# Designing an antibody Fv against ribosomal protein bL28

Target, large ribosomal subunit protein bL28 from Bacteroides fragilis: MSKICQITGKKAMIGNNVSHSKRRTKRTFDLNLFNKKFYYVEQDCWISLSLCAAGLRIINKKGLDAALNDAVAKGYCDWKTIKVVG

Starting Fv, numbered sequentially along each chain: VH: EVQLVESGGGLVKPGGSLRLSCAASGFTNNYGFAHWVRQTPEKRLEWVATISRSGKKKYFPDSVKGRFTISRDNAKNSLYLQMNSLRAEDTAVYYCARNDNSKNIGLAYVMNVWGQGTTVTVSS VL: DIVMTQTPLSLSVTPGQPASISCKSSQRRGGSIWYHYPNWYLQKPGQSPQLLIYYISDRASGVPDRFSGSGSGTDFTLKISRVEAEDVGVYYCMQGTPSSRTFGGGTKVEIK

Structure prediction before any mutation:
């Protein structure tokens, strides 16, 4: 269906923009989903996550390792799909 | 295409030292952990050492901690095991192992590429 | 330290018949990347170990679908639905923690 925040499980929804000047535009509603690179100290590597602003706040508050372990336990992401980028 | 080749094994007296090397080829990245695993004459597999991508994390079982050290040279695609104060129970075939070119973090412990092994014999 | 207890120590199997190997971990592991799901390796005669199964049930590249893994908690199983001559060798399970990796004692599989 749509991408989800790997930390919170919130889904990006495909939405329609309707404006006075637009007649044929369908916009993917990727609200707050963005890719961000993190250094994963415990694994000595850089990873890339797709997350929303709320997900980033959780990582900043309790740390990357704790946030990932919680998200994986809840089924929001899987270790096998988290990309290593460096 | 991916390959690991160990070298440096041989016969050594108790208390002696050996340095094992593992040459890697065909790998396009070095993102994963690399490992040394030994196989005893009784055919038991024993993990010996692990090193992370940059070398910042190194792990050893208590049986070799303080006697063995692990290092890697990513520019040369090489992995090393320095073995000191060798004992008869260190006699084994020593393998290096790592994942192939995986770009997913969950595969870092998966040892899907193994070398052919190098034999270390510790005997009087 | 995790102890991985593997049973049986050996199997003698008629070709075409199923085989099952058990691996028990001394400790249960939850959610973490490195610790929860055993891998299975096969060492054929005269060869280096090769990966068969990772993350409990995922087959490595090139591994036939007659091999399957299952389990949860501390109890894990490797099954071969129909043993073939090329399946002869010693099978090992392995599980890790952040600071260690532990292999089972091995199960020798042979054809009778």
């Amino acid at each position: 269906m749509s991408k989800i925040c790997q930390i919170t499980g919130k889904k990006a929804m495909i939405g329609n923009n309707v404006s006075h000047s637009k007649r044929r535009t369908k916009r993917t509603f990727d609200l707050n989903l963005f890719n961000k690179k993190f250094y994963y100290v415990e694994q000595d590597c850089w990873i890339s996550l797709s997350l929303c602003a709320a997900g980033l706040r959780i990582i900043n508050k309790k740390g990357l390792d704790a946030a990932l372990n919680d998200a994986v336990a809840k089924g929001y992401c899987d270790w096998k799909t988290i990309k290593v980028v460096g | 295409e991916v390959q690991l080749v160990e070298s440096g094994g041989g016969l050594v007296k108790p208390g002696g030292s050996l340095r094992l090397s593992c040459a890697a080829s065909g790998f396009t990245n070095n993102y994963g952990f690399a490992h040394w695993v030994r196989q005893t004459p009784e055919k038991r597999l024993e993990w010996v050492a692990t090193i992370s991508r940059s070398g910042k994390k190194k792990y050893f079982p208590d049986s070799v901690k303080g006697r063995f050290t692990i290092s890697r040279d990513n520019a040369k695609n090489s992995l090393y095991l320095q073995m000191n104060s060798l004992r008869a129970e260190d006699t084994a075939v020593y393998y290096c192992a790592r994942n192939d070119n995986s770009k997913n973090i969950g595969l870092a412990y998966v040892m899907n590429v193994w070398g052919q092994g190098t034999t270390v014999t510790v005997s009087s | 330290d995790i102890v991985m207890t593997q049973t049986p120590l050996s199997l003698s199997v008629t070709p075409g018949q199923p085989a099952s190997i058990s691996c028990k971990s001394s400790q249960r592991r939850g959610g973490s990347i490195w610790y929860h799901y055993p891998n299975w390796y096969l060492q054929k005669p005269g060869q280096s170990p090769q990966l068969l199964i990772y993350y409990i049930s995922d087959r490595a590249s090139g591994v036939p679908d007659r091999f399957s893994g299952s389990g949860s908690g501390t109890d894990f199983t490797l099954k071969i639905s129909r043993v073939e001559a090329e399946d002869v060798g010693v099978y090992y399970c392995m599980q890790g923690t952040p600071s260690s990796r532990t292999f089972g004692g091995g199960t020798k599989v042979e054809i009778k």

All structures and binding outcomes here are computed predictions, not measurements.

## CDR-H3 and the light-chain framework

What does heavy-chain K103P do in CDR-H3? Predicted affinity holds steady, and the starting design remains the baseline. Lysine and proline both hydrogen-bond to target V84 backbone to backbone, which probably explains why the side chain matters little.

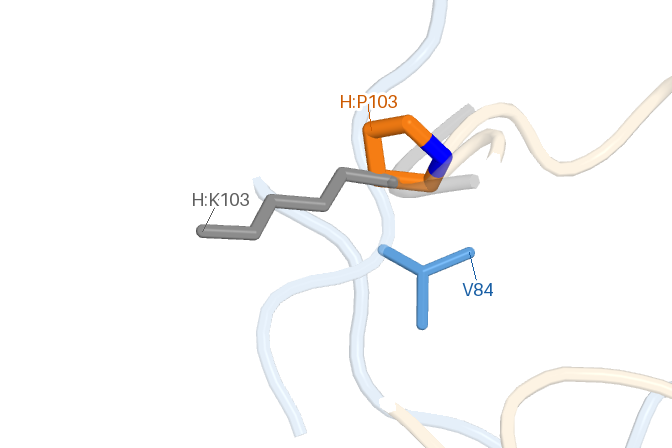
Heavy-chain K103P beside target V84, with the old side chain gray, the new one orange and the target blue. Dashes in these pictures mark polar contacts in a single prediction; the description keeps to bonds found in a majority of the models.

How does light-chain D58Y fare in the framework? Computed binding goes down, so the edit is dropped. The aspartate forms a salt bridge with target K80, whereas the tyrosine variant cannot be placed reliably. A bulky aromatic ring may be a poor substitute for a compact polar partner to that lysine.

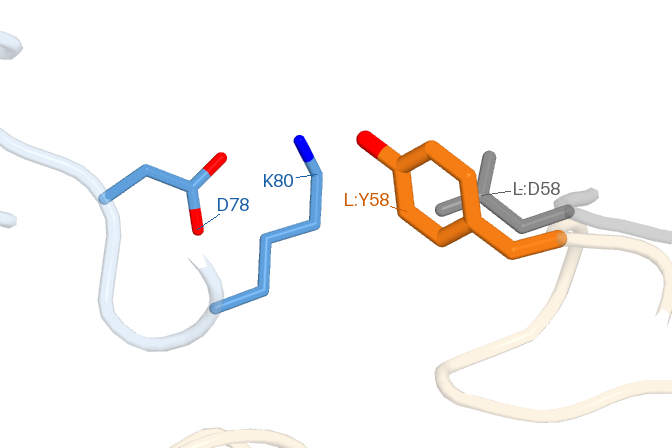
Light-chain D58Y with target D78 and K80.

What follows from heavy-chain A108L in CDR-H3? Predicted affinity rises, and this becomes the baseline. Alanine has no consistent contact, while leucine just reaches target C45 and V84. Elsewhere, heavy-chain Y31 gains packing against target V85, and heavy-chain R53 loses its hydrogen bond to the target G86 backbone. The longer side chain plausibly covers more nonpolar surface, though its contacts are light.

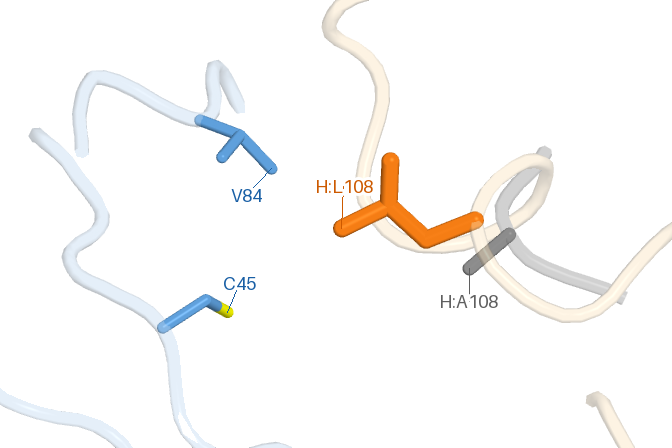
Heavy-chain A108L with target C45 and V84.

## CDR-H2 and the light-chain contacts

What if heavy-chain K57L in CDR-H2 accompanies light-chain I33F in CDR-L1? The pair ties with the baseline by the score and is not kept. The lysine grazes target V41, E42 and D44, while leucine rests against Q43 and D44. Phenylalanine turns the isoleucine's faint contact with target N69 into fuller packing. Closer contact alone evidently need not improve the prediction.

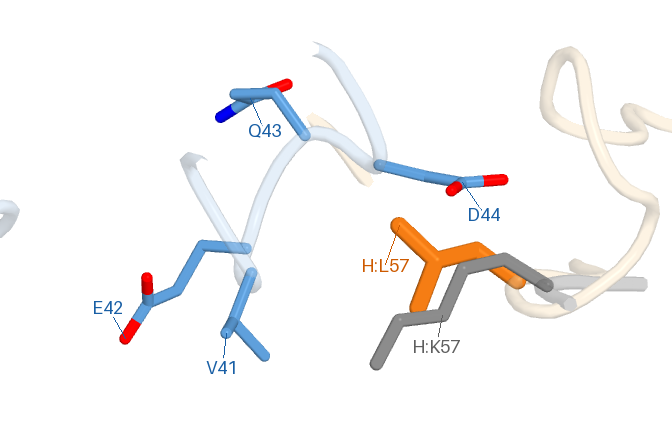
Heavy-chain K57L with target V41, E42, Q43 and D44.

How do heavy-chain S52H in CDR-H2 and light-chain W34Y in the framework perform together? They underperform severely in silico and are discarded. In the baseline, the serine sits against target D44 and hydrogen-bonds to it, while the tryptophan lies against target Q43 and W79. The variant has no dependable modelled arrangement. Histidine may crowd a site suited to a small hydroxyl, or tyrosine may cover less than tryptophan, but the trial cannot separate the edits.

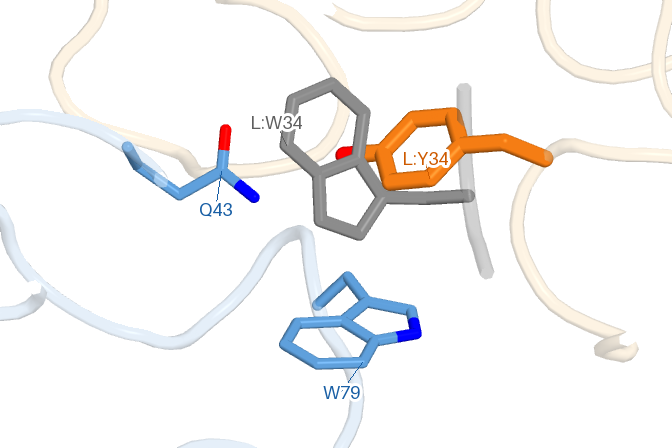
Light-chain W34Y, overlaid on the earlier design's pose, with target Q43 and W79.

What comes of light-chain Y54E in CDR-L2 with light-chain D58Q? Computed binding stays level, and neither is retained. Position 54 has no lasting contact with either side chain. At 58, a hydrogen bond to target K80 replaces the salt bridge, suggesting that a neutral polar partner can serve, at least in this pairing. Heavy-chain K57 also settles against target V41, while heavy-chain Y31 loses its packing with target V85.

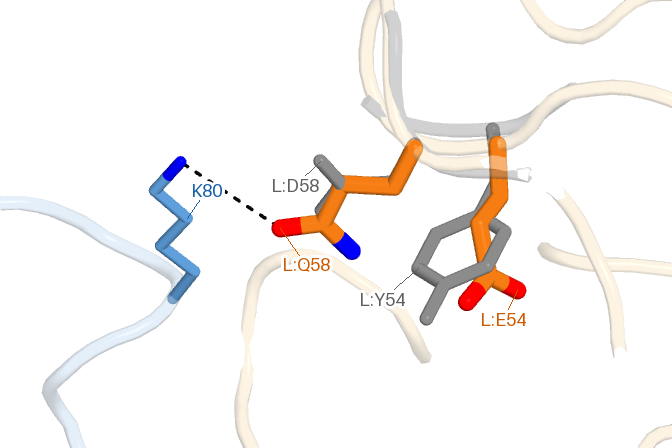
Light-chain D58Q and Y54E with target K80, the old binder overlaid on the new pose.

Does heavy-chain K56R in CDR-H2 make a difference? Predicted affinity is essentially unchanged, so lysine stays. Lysine leans on target D44, whereas arginine hydrogen-bonds to target Y39, and heavy-chain Y31 again loses its packing with target V85. The charge is preserved, and the exchanged contacts may be of similar value.

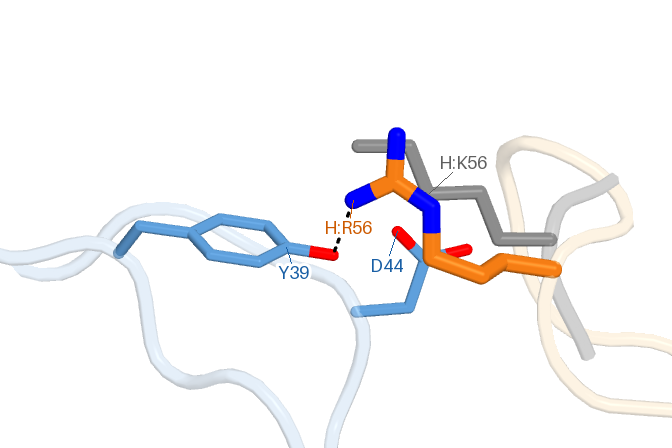
Heavy-chain K56R with target Y39 and D44.

## The heavy-chain loops and the target's C-terminal stretch

What is the effect of heavy-chain I105L in CDR-H3? It matches the baseline in silico and is set aside. Both isomers nestle against target Y40, I47, I82 and V84 and share a backbone hydrogen bond with I82. Leucine gives up target W79, while heavy-chain Y109 gains packing against target Q43. This hydrophobic patch seems to accept either branching pattern.

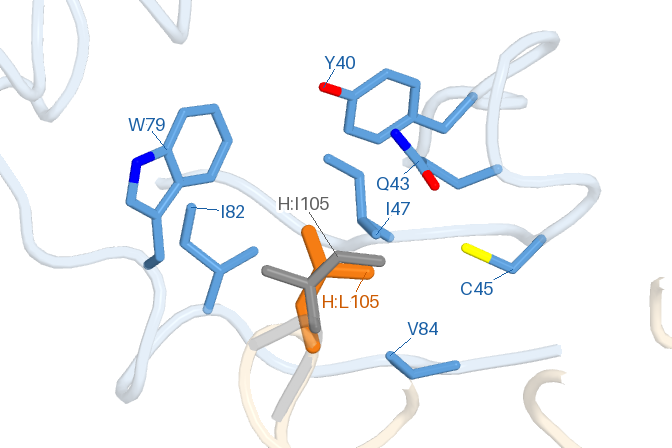
Heavy-chain I105L among target residues including Y40, I47, W79, I82 and V84.

Where do heavy-chain G55S in CDR-H2 and heavy-chain S102P in CDR-H3 lead? Computed binding goes up, and both join A108L in the baseline. Position 55 only brushes target D44, before and after. Proline lightly meets target V84 where serine had no stable contact, and light-chain W34 loses its packing with target W79. These contacts do not explain the gain. Both edits restrict backbone freedom and might steady their loops, but neither can be credited alone.

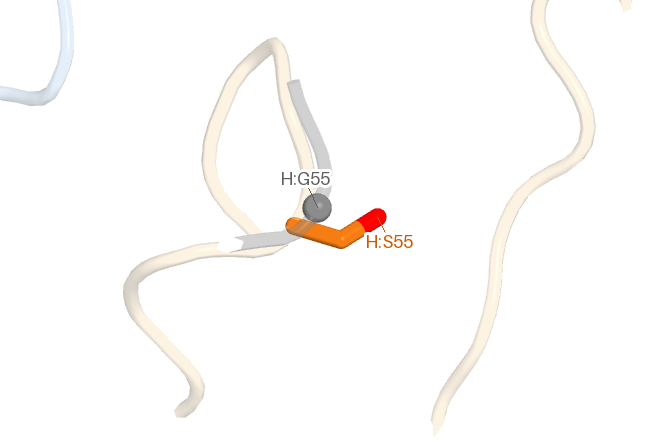
Close-up of heavy-chain G55S.

What happens with heavy-chain N104E and L108M, both in CDR-H3? The pair is inferior by the score and is rejected. Glutamate still lies against target K80 but lacks asparagine's hydrogen bond to its backbone. Leucine at 108 now contacts target Q43 and V84; methionine contacts C45 and V84.

New contacts appear too: heavy-chain K57 with target V41, heavy-chain I105 with target Q43, and a hydrogen bond from light-chain Y37 to target D78. Losing the donor at 104 is a plausible cause of the decline, although methionine may contribute.

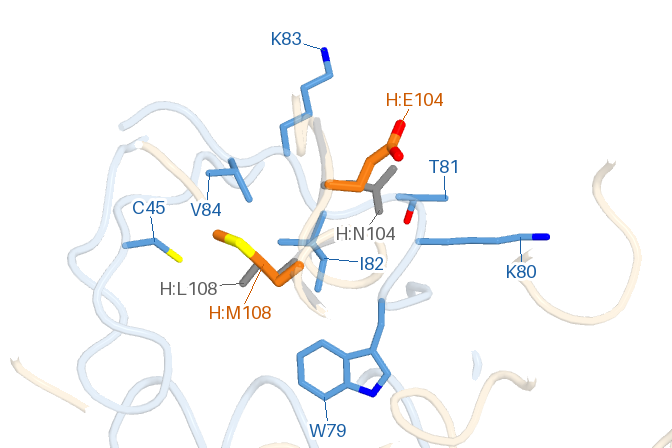
Heavy-chain N104E and L108M with target C45 and W79 through V84.

And heavy-chain Y31K in CDR-H1 with heavy-chain N104S? Predicted affinity hardly moves, leaving the baseline in place. Serine preserves both the packing against target K80 and the hydrogen bond to its backbone. At 31, tyrosine's packing against target V85 and G86 gives way to glancing contact with V84 and G86. Target Q43 gains contact with heavy-chain I105 and loses it with heavy-chain L108. A small hydroxyl appears able to do the amide's job at 104.

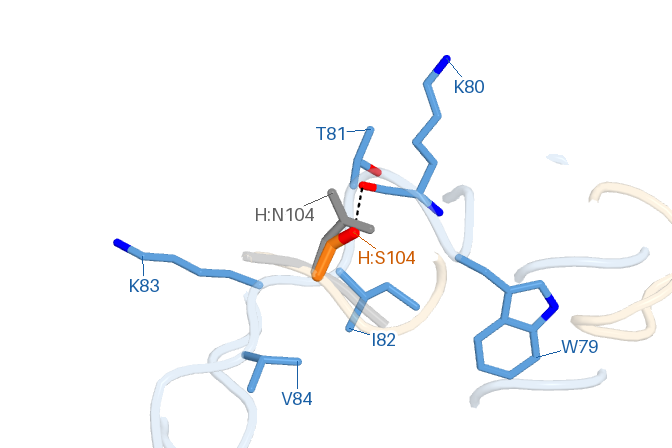
Heavy-chain N104S with target W79 through V84.

How does the design respond to heavy-chain K103R and Y109H in CDR-H3? It is equivalent by the score, and neither edit is adopted. Arginine keeps the backbone pairing with target V84, and histidine hydrogen-bonds to target Q43 as tyrosine does. Preserving these interactions probably accounts for the tie.

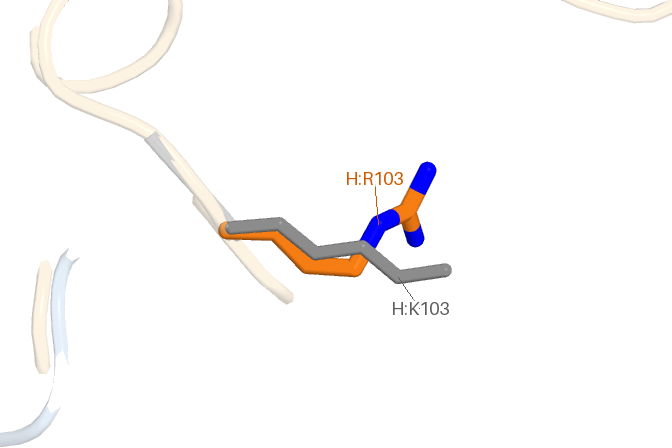
Close-up of heavy-chain K103R.

What does heavy-chain N104P do on its own? Predicted affinity falls, so asparagine stays. Proline remains against target K80 but has no donor for its backbone, and neighboring heavy-chain I105 trades target I47 for Q43. The glutamate and proline variants both lose this hydrogen bond and decline, while the serine variant keeps it and holds level. That suggests the bond matters, although proline could also distort the loop.

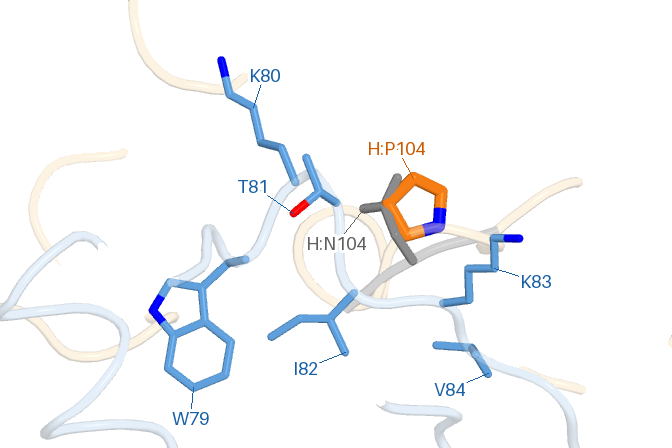
Heavy-chain N104P with target W79 through V84.

## Around target W79 and N69

What results from heavy-chain G106S in CDR-H3? Computed binding is about the same, and glycine is retained. Its backbone hydrogen bond with target W79 gives way to serine packing against W79 and K80. Target W79 gains a hydrogen bond with the light-chain S32 backbone and contact with light-chain W34, but loses light-chain I33. Heavy-chain I105 also loses packing with target I47 and V84. The gains and losses may roughly cancel.

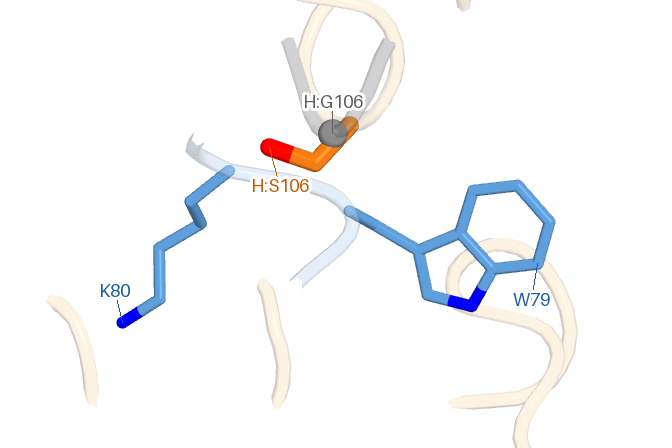
Heavy-chain G106S with target W79 and K80.

How does light-chain S32L in CDR-L1 compare? It performs on a par with the baseline in silico and is not carried forward. Serine's backbone hydrogen bond to target N69 is replaced by leucine resting against target A73, apparently an even exchange of polar for nonpolar contact.

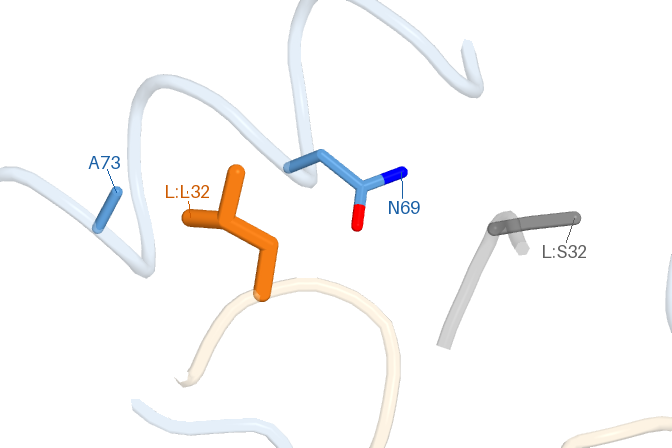
Light-chain S32L with target N69 and A73, the old binder overlaid on the new pose.

## The whole interface

The best design carries heavy-chain G55S, S102P and A108L, and its predicted affinity is far above that of the start.

Final sequence: VH: EVQLVESGGGLVKPGGSLRLSCAASGFTNNYGFAHWVRQTPEKRLEWVATISRSSKKKYFPDSVKGRFTISRDNAKNSLYLQMNSLRAEDTAVYYCARNDNPKNIGLLYVMNVWGQGTTVTVSS VL: DIVMTQTPLSLSVTPGQPASISCKSSQRRGGSIWYHYPNWYLQKPGQSPQLLIYYISDRASGVPDRFSGSGSGTDFTLKISRVEAEDVGVYYCMQGTPSSRTFGGGTKVEIK

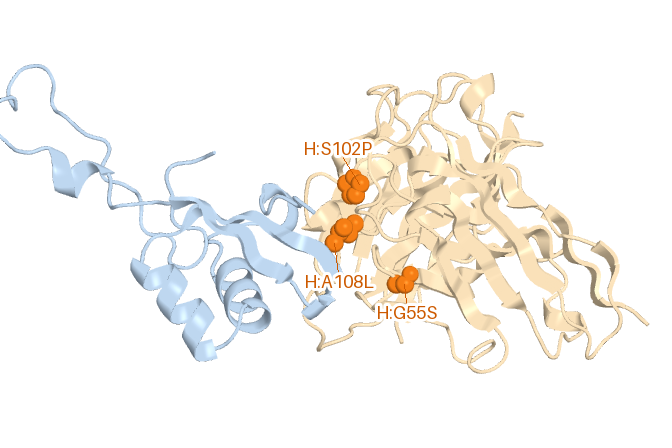
The final complex, with the target pale blue, the binder pale orange and side chains that differ from the start as orange spheres.

The predictions favor a CDR-H3 that follows the target's C-terminal stretch, with heavy-chain K103, I105 and G106 pairing with the backbones of target V84, I82 and W79, respectively. On the heavy chain, they favor a branched hydrophobic residue at 105, leucine over alanine at 108, and a small hydrogen-bond donor at 104. Position 103 accepts lysine, arginine or proline, and either tyrosine or histidine at 109 reaches target Q43. Heavy-chain S55 and P102 are supported only as a pair.

Around that core, the models favor keeping the small hydroxyls of heavy-chain S52 and S54 beside target D44, and aspartate or glutamine at light-chain 58 facing target K80. They argue against heavy-chain N104P, light-chain D58Y, heavy-chain N104E with L108M, and above all heavy-chain S52H with light-chain W34Y. Extra hydrophobic packing from heavy-chain 57 or light-chain 32 and 33 brings no predicted gain in the variants tried.